How does a small helical protein hold on to a surface that is greasy in the middle and charged around the edge? That is the problem posed by this site on the N-terminal DNA binding domain of an iron dependent repressor from Oscillospiraceae. Its leucines and methionines offer hydrophobic surface to bury, provided the shapes fit, while its acidic and basic side chains need either water or a polar partner.

The target has this sequence: MKQRRVTHLRYLMTIYELGQVMPEVGAAAVARTLNVSCPSVTRMLGVLMGKGLVVRERYGKIYLTDSGFLLARGFQEKVCTLQRLIPAMDLCLTQEELLETACLLAAALPQHVLEKAGK

We start from this 90-residue minibinder: MSEIQKELREKFRKLIREAREADDDEIDKIIVKLLAVFLMLLFLATGGSDESVDEFIEALDRLFKKFGGDDEEAKEEFKKMLKEIVKENQ

Here is the predicted structure of the unmutated complex.
Amino acid sequence: MKQRRVTHLRYLMTIYELGQVMPEVGAAAVARTLNVSCPSVTRMLGVLMGKGLVVRERYGKIYLTDSGFLLARGFQEKVCTLQRLIPAMDLCLTQEELLETACLLAAALPQHVLEKAGK
Amino acid sequence: MSEIQKELREKFRKLIREAREADDDEIDKIIVKLLAVFLMLLFLATGGSDESVDEFIEALDRLFKKFGGDDEEAKEEFKKMLKEIVKENQ
Repeated sequence: MKQRRVTHLRYLMTIYELGQVMPEVGAAAVARTLNVSCPSVTRMLGVLMGKGLVVRERYGKIYLTDSGFLLARGFQEKVCTLQRLIPAMDLCLTQEELLETACLLAAALPQHVLEKAGK
Repeated sequence: MSEIQKELREKFRKLIREAREADDDEIDKIIVKLLAVFLMLLFLATGGSDESVDEFIEALDRLFKKFGGDDEEAKEEFKKMLKEIVKENQ
């Protein structure tokens, strides 16, 4: 269903952000953050490993490859910029709606458009 | 000015609700409209200067060519709205 690029980027971003605040990132933490089941996370990790973006180590620890890290960091930067810009438009979005919208737009927008707005 | 801004905000909120309920076949069309409305709201938020208007029109045109190719009615509606915004900011 939602096996598209934005879903992959949200998983990568989640792994990236958890890795900044946790010494070890496991599937359970990813599942809680994204509000999905652990089996769903395991299936998506398989897809991301097949793309060379994620590695799973012993005891289920999750790491980003160099490629996964660059994608996650670039996507996260766009999402953060959009999370600042969208509320300024007075749209009365919930935090969940804001994150969902920011992710959809970040996956579609080139970085230079956001750089002009973010100055 | 505030009337077109109100229309854009309401359209943005409606599109967000549609995107949450859309399946994979519908979501791409909704994203194109979301991007168009977002870019218009962004243009308003950044002051809507003449220096940036051509770049903004080019971005809309590329967006519709890339993602919204068969929805010419929506494309023309958004271009008309943009021209009104530019006119009001002069």

Every structure and every change in binding here is computed, and none is measured. In the starting model, the binder's first helix lies along the target from Asp90 to Thr101, its second covers a hydrophobic patch that includes Met89, Leu105 and Leu109, and its third reaches the target's Lys116. Each design adds substitutions to the best so far, the incumbent, and is compared with it.

## Design 1: A19S

With A19S, computed binding goes down. The binder's Ala19 has no steady contact with the target, yet the serine version cannot be placed reliably. Serine is more polar and less fond of helices than alanine, so the cost may lie in the binder's own fold.

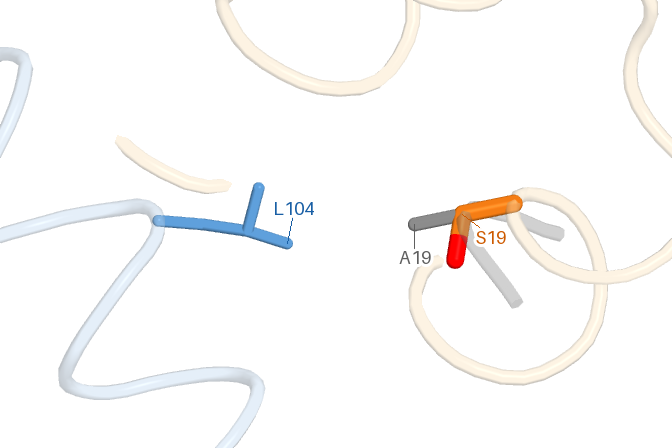
A19S is laid onto the earlier pose near the target's Leu104, with the old side chain gray, the new one orange and the target blue. Here and below, any dashes link polar atoms that lie close in one sampled model; the text counts only contacts that most of the models share.

## Design 2: L35F+F38I

L35F+F38I is inferior by the score. In the incumbent, the binder's Leu35 and Phe38 share the target's Leu105 and Leu109, and Phe38 also reaches Leu82 and Met89. The variant yields no dependable complex. Moving the aromatic ring one turn along the helix may spoil the fit, though we cannot separate the two substitutions.

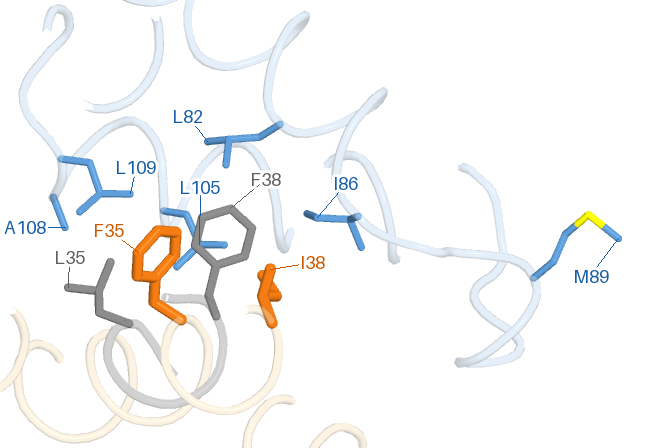
L35F+F38I is shown with the target's Leu82, Ile86, Met89, Leu105, Ala108 and Leu109.

## Design 3: F12W+F38Y

Predicted affinity decreases with F12W+F38Y. The binder's Phe12 rests on the target's Leu91 and Thr101, and its Phe38 sits among leucines. Both replacements add bulk and a polar group, which these surroundings may not accommodate, but the new arrangement is too uncertain to inspect.

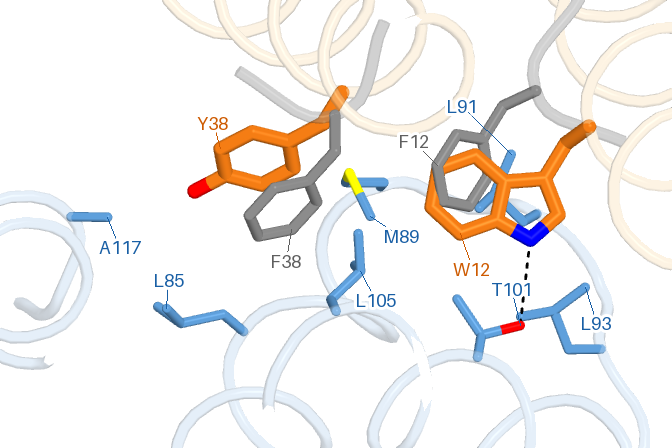
F12W+F38Y appears among target residues including Met89, Leu91, Thr101 and Leu105.

## Design 4: I16V

I16V is far superior by the score and becomes the incumbent. The binder's Ile16 touches the target's Leu93 and Thr101. Valine, one carbon smaller, keeps both and adds Glu97, while the binder's Leu41 gains the target's Leu91. Perhaps the helices settle a little differently, although such modest changes do not fully explain so large an effect.

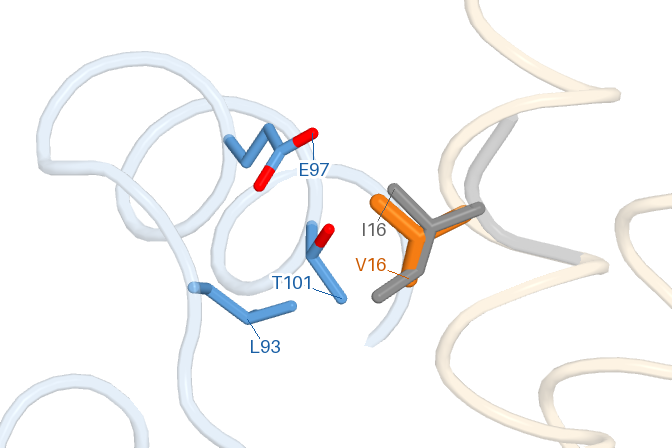
I16V is shown beside the target's Leu93, Glu97 and Thr101.

## Design 5: A19L+L41F

With A19L+L41F, computed binding goes down sharply. In the incumbent, the binder's Ala19 only grazes the target's Leu104, and its Leu41 lies against the target's Met89 and Leu91. Enlarging both leaves no trustworthy placement. Crowding is a plausible cause, at either position or at both.

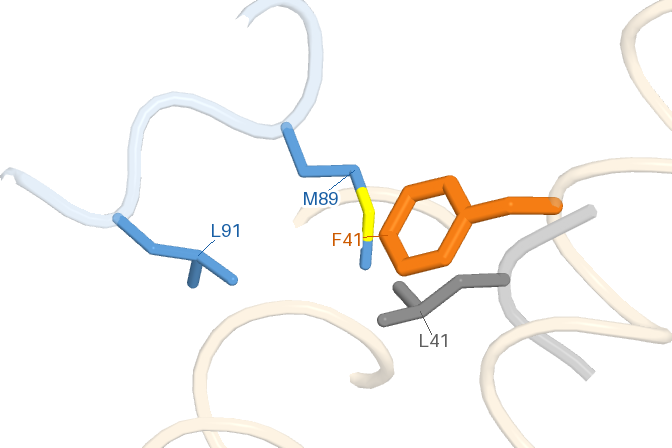
The L41F substitution is drawn with the target's Met89 and Leu91.

## Design 6: R13I+I31E

Predicted affinity increases with R13I+I31E, and both substitutions are carried forward. Binder position 13 just brushes the target's Cys92 and Leu93, before and after. At position 31, isoleucine touches the target's Lys2 and Leu104, whereas glutamate keeps Leu104 and forms a salt bridge with Arg4. The binder's Leu34 also comes against Leu104. An acid seems well suited to the target's basic N terminus, but the gain belongs to the pair.

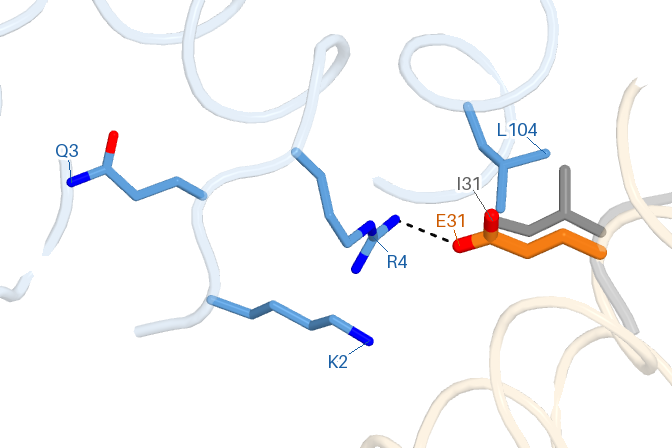
I31E is shown with the target's Lys2, Gln3, Arg4 and Leu104.

## Design 7: L35V

Computed binding goes up with L35V, giving us a new incumbent. Valine gives up the target's Leu104 but retains Leu105, Ala108 and Leu109, and the binder's Phe38 now reaches the target's Leu91. A shorter hydrophobic side chain may let the neighboring ring seat more fully.

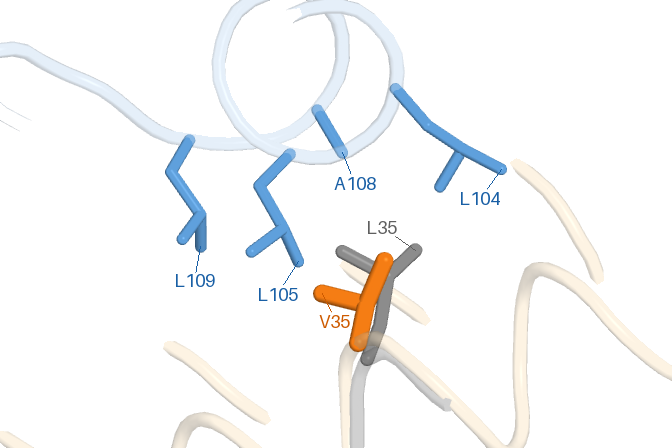
L35V appears opposite the target's Leu104, Leu105, Ala108 and Leu109.

## Design 8: R9F+I13Y

R9F+I13Y leaves predicted affinity about the same, so the incumbent stays. The binder's Arg9 forms a salt bridge with the target's Asp90 and a hydrogen bond to the backbone of Met89. Phenylalanine can make neither, though it still lies against Asp90 and Leu91.

Meanwhile the binder's Tyr13 keeps the target's Leu93, adds Leu91 and hydrogen bonds to the backbone of Cys92. Among other changes, the binder's Arg17 loses its salt bridge to the target's Glu97. Gains and losses appear to cancel.

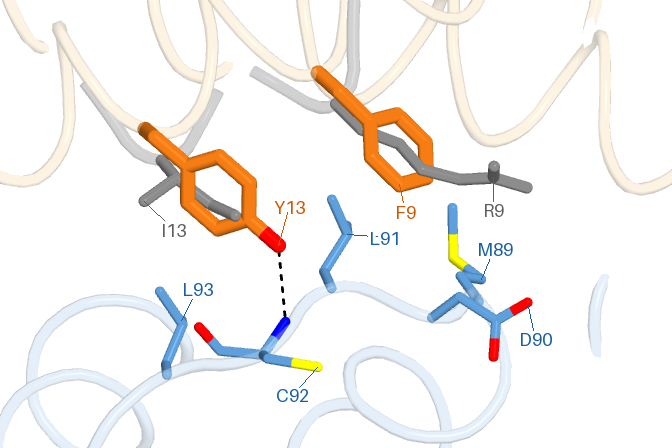
R9F+I13Y is shown along the target's Met89 to Leu93.

## Design 9: V16L+L41F

V16L+L41F is inferior by the score. The binder's Leu16 only skims the target's Leu93 and Thr101, where valine makes firm contact, and its Phe41 meets the target's Ala88 and Met89 instead of Leu91. The binder's Arg9, Phe12 and Arg17 each lose a contact too. Despite some new contacts elsewhere, this suggests a less well seated first helix.

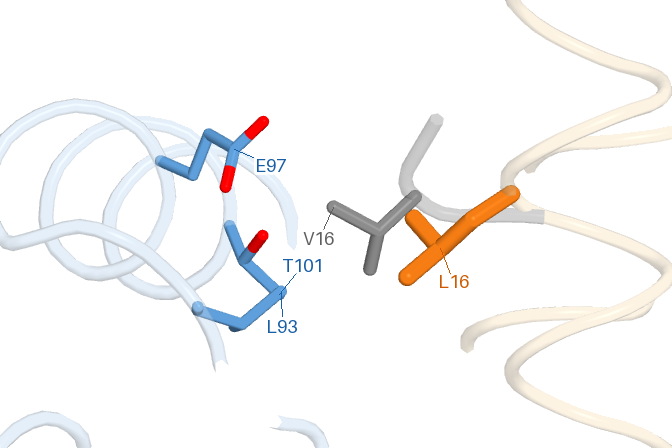
The V16L substitution is drawn with the target's Leu93, Glu97 and Thr101.

## Design 10: F38L

Predicted affinity decreases greatly with F38L. The incumbent's Phe38 spans the target's Leu82, Met89, Leu91, Leu105 and Leu109, and with leucine no convincing complex emerges. Here the substitution stands alone, so we can infer that being hydrophobic is insufficient: the patch probably needs the ring's reach and broad face.

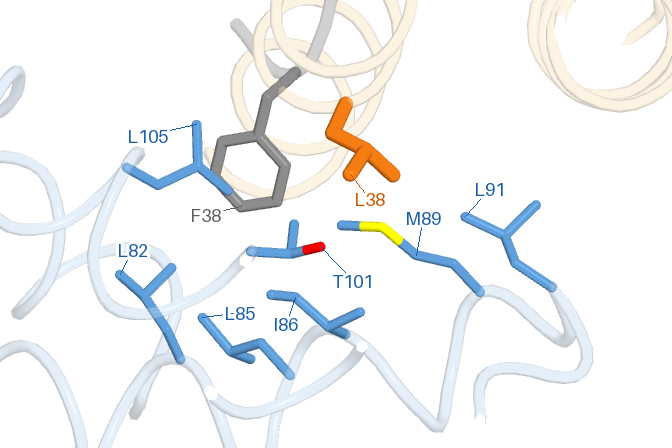
F38L is shown among target residues including Leu82, Met89, Leu91 and Leu105.

## Design 11: L41Y

With L41Y, computed binding is essentially unchanged, and we keep leucine. Tyrosine retains the target's Leu91, adds Met89 and hydrogen bonds to that methionine's backbone. However, the binder's Arg9 loses its own bond to the same residue, so one interaction may simply replace another.

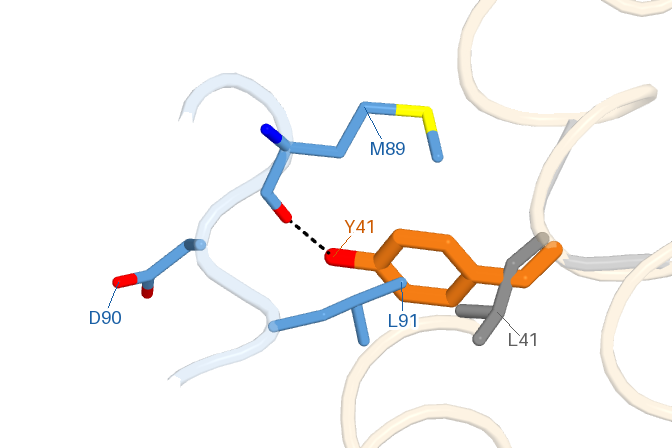
L41Y appears beside the target's Met89, Asp90 and Leu91.

## Design 12: F38I+K66R

F38I+K66R is inferior by the score. The binder shifts, and its Ile38 trades the target's Leu82, Leu105 and Leu109 for Ile86 and Thr101. Its Phe12 loses the target's Thr101 and Leu105.

The binder's Lys66 sits near the target's Arg5, a like charge, whereas Arg66 leans on the target's Leu104. Given F38L, the missing ring is the likelier cause, though this pair cannot establish that.

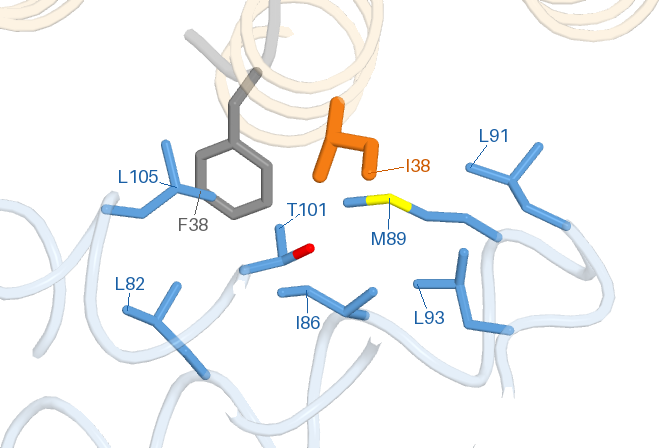
F38I is drawn with target residues including Leu82, Ile86, Met89, Thr101 and Leu105.

## Design 13: L42Y+R62N

Computed binding goes down with L42Y+R62N. The binder's Leu42 links the target's Met89 with Val113 and Ala117; tyrosine keeps Met89 but exchanges the other two for Leu85. Binder position 62 loses a faint touch on the target's His112, and the binder's Leu34 and Phe38 each lose a contact. The bulkier tyrosine may disturb the second helix, but its effect is not isolated.

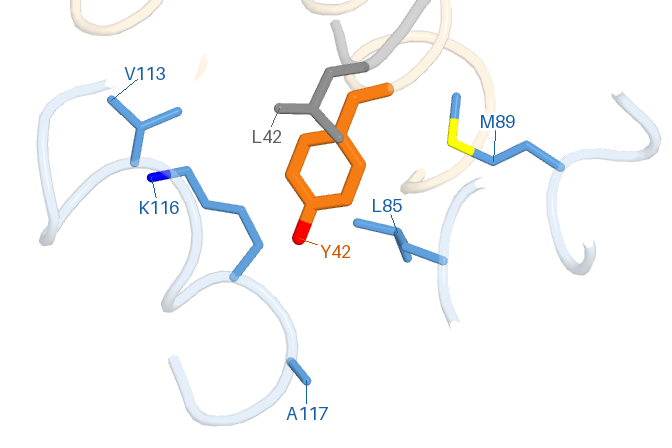
L42Y is shown with the target's Leu85, Met89, Val113, Lys116 and Ala117.

## Design 14: R9L+I13F

With R9L+I13F, predicted affinity decreases steeply. Leucine cannot reproduce the polar bonds from the binder's Arg9 to the target's Met89 and Asp90, and the complex is no longer modelled with confidence. Recall that R9F+I13Y loses that arginine at no net cost. Phenylalanine at binder position 13 lacks the tyrosine hydroxyl that may compensate there, although position 9 also differs between the designs.

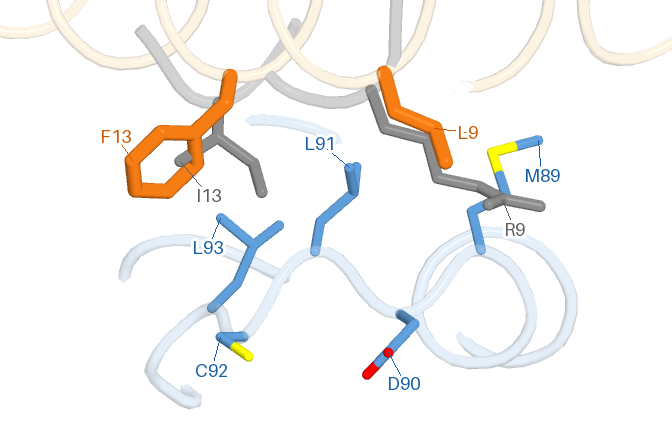
R9L+I13F appears with the target's Met89 to Leu93.

## Design 15: V16L

V16L alone is about level with the incumbent by the score and is not kept. Leucine holds the target's Leu93 but loses Glu97 and Thr101, while the binder's third helix gains the target's His112 and Val113, perhaps in compensation.

Size alone therefore cannot explain valine's earlier advantage over isoleucine. The comparison also points to L41F as the liability in V16L+L41F, at least in that combination.

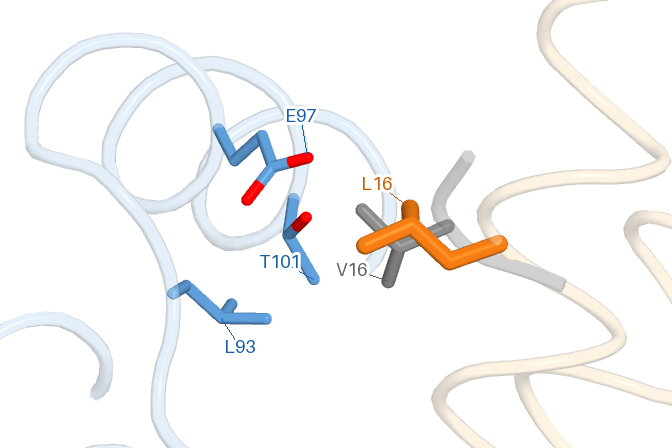
V16L is shown beside the target's Leu93, Glu97 and Thr101.

## Design 16: F38D

Computed binding goes down drastically with F38D, and the binder finds no reliable position. Aspartate removes the ring and brings a negative charge to the target's cluster of leucines. Burying a carboxylate without a partner is costly, which probably compounds the lost packing.

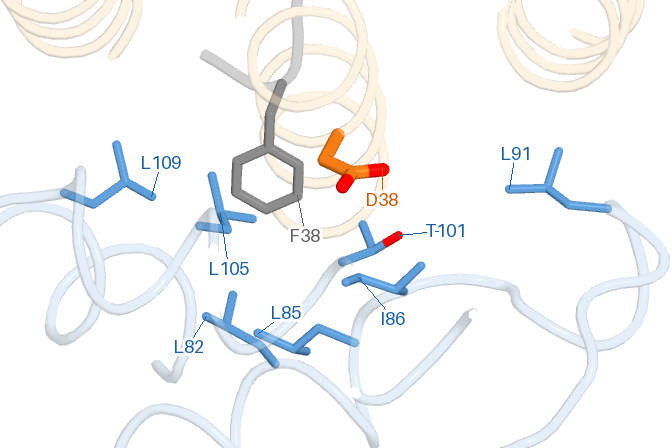
F38D is drawn among target residues including Leu82, Leu91, Leu105 and Leu109.

## Design 17: T46L+A59L

Predicted affinity increases with T46L+A59L, which becomes the incumbent. The binder's Thr46 touches the target's Ala117, whereas Leu46 lies against the target's Lys116. At binder position 59, alanine hardly reaches the target's Val113, but leucine meets both Val113 and Pro110. Together they seem to extend the hydrophobic contact, and we cannot divide the credit.

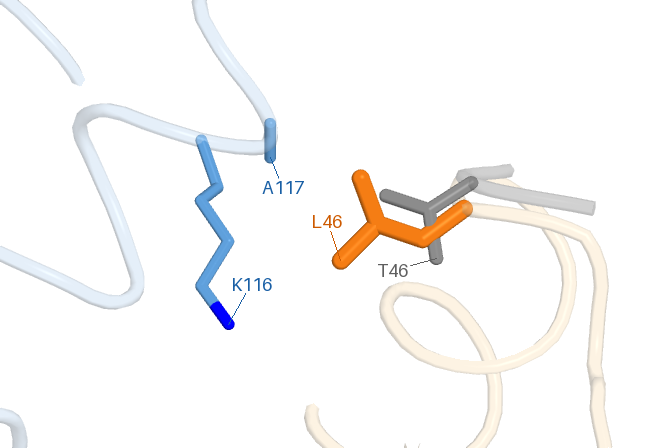
T46L is shown with the target's Lys116 and Ala117.

## What the target asks of a binder

The best design overall carries R13I+I16V+I31E+L35V+T46L+A59L. It is far superior to the start by the score, and its interface is predicted with confidence.

Its sequence is: MSEIQKELREKFIKLVREAREADDDEIDKIEVKLVAVFLMLLFLALGGSDESVDEFIELLDRLFKKFGGDDEEAKEEFKKMLKEIVKENQ

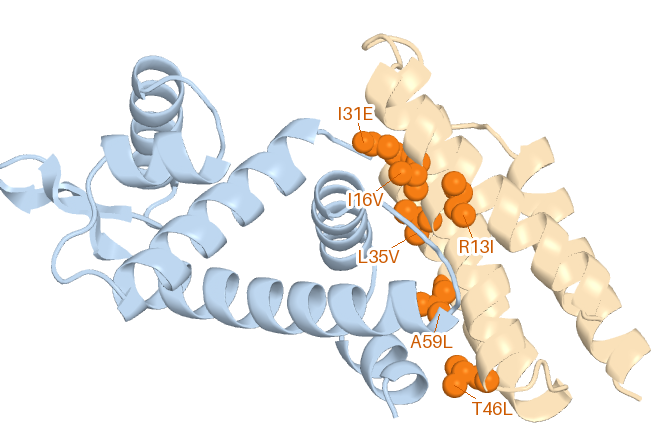
The final complex shows the target in pale blue and the binder in pale orange, with side chains that differ from the start as orange spheres.

The predictions favor a hydrophobic center built around the binder's Phe38, with its Phe12 alongside, both touching the target's Leu91 and Leu105. Around these rings they favor aliphatic side chains on the binder: valine at 35, valine or leucine at 16, and leucine at 41 and 42, with tyrosine tolerated at 41. Leucines at 46 and 59, favored as a pair, extend the surface to the target's Pro110, Val113 and Lys116.

At the rim, the favored design matches charges. The binder's Arg9, Arg17 and Arg20 meet the target's Asp90, Glu96, Glu97 and Glu100, and its Glu55 meets the target's Lys116. The binder's Glu31 is favored together with Ile13, although its salt bridge is absent from the final model, where it rests on the target's Met1 and Leu104.

Above all, the predictions argue against replacing the binder's Phe38 with a smaller or charged residue. They also discourage serine at 19 and phenylalanine at 41 and, less certainly, tyrosine at 42 or removing Arg9 without another polar contact to that target loop.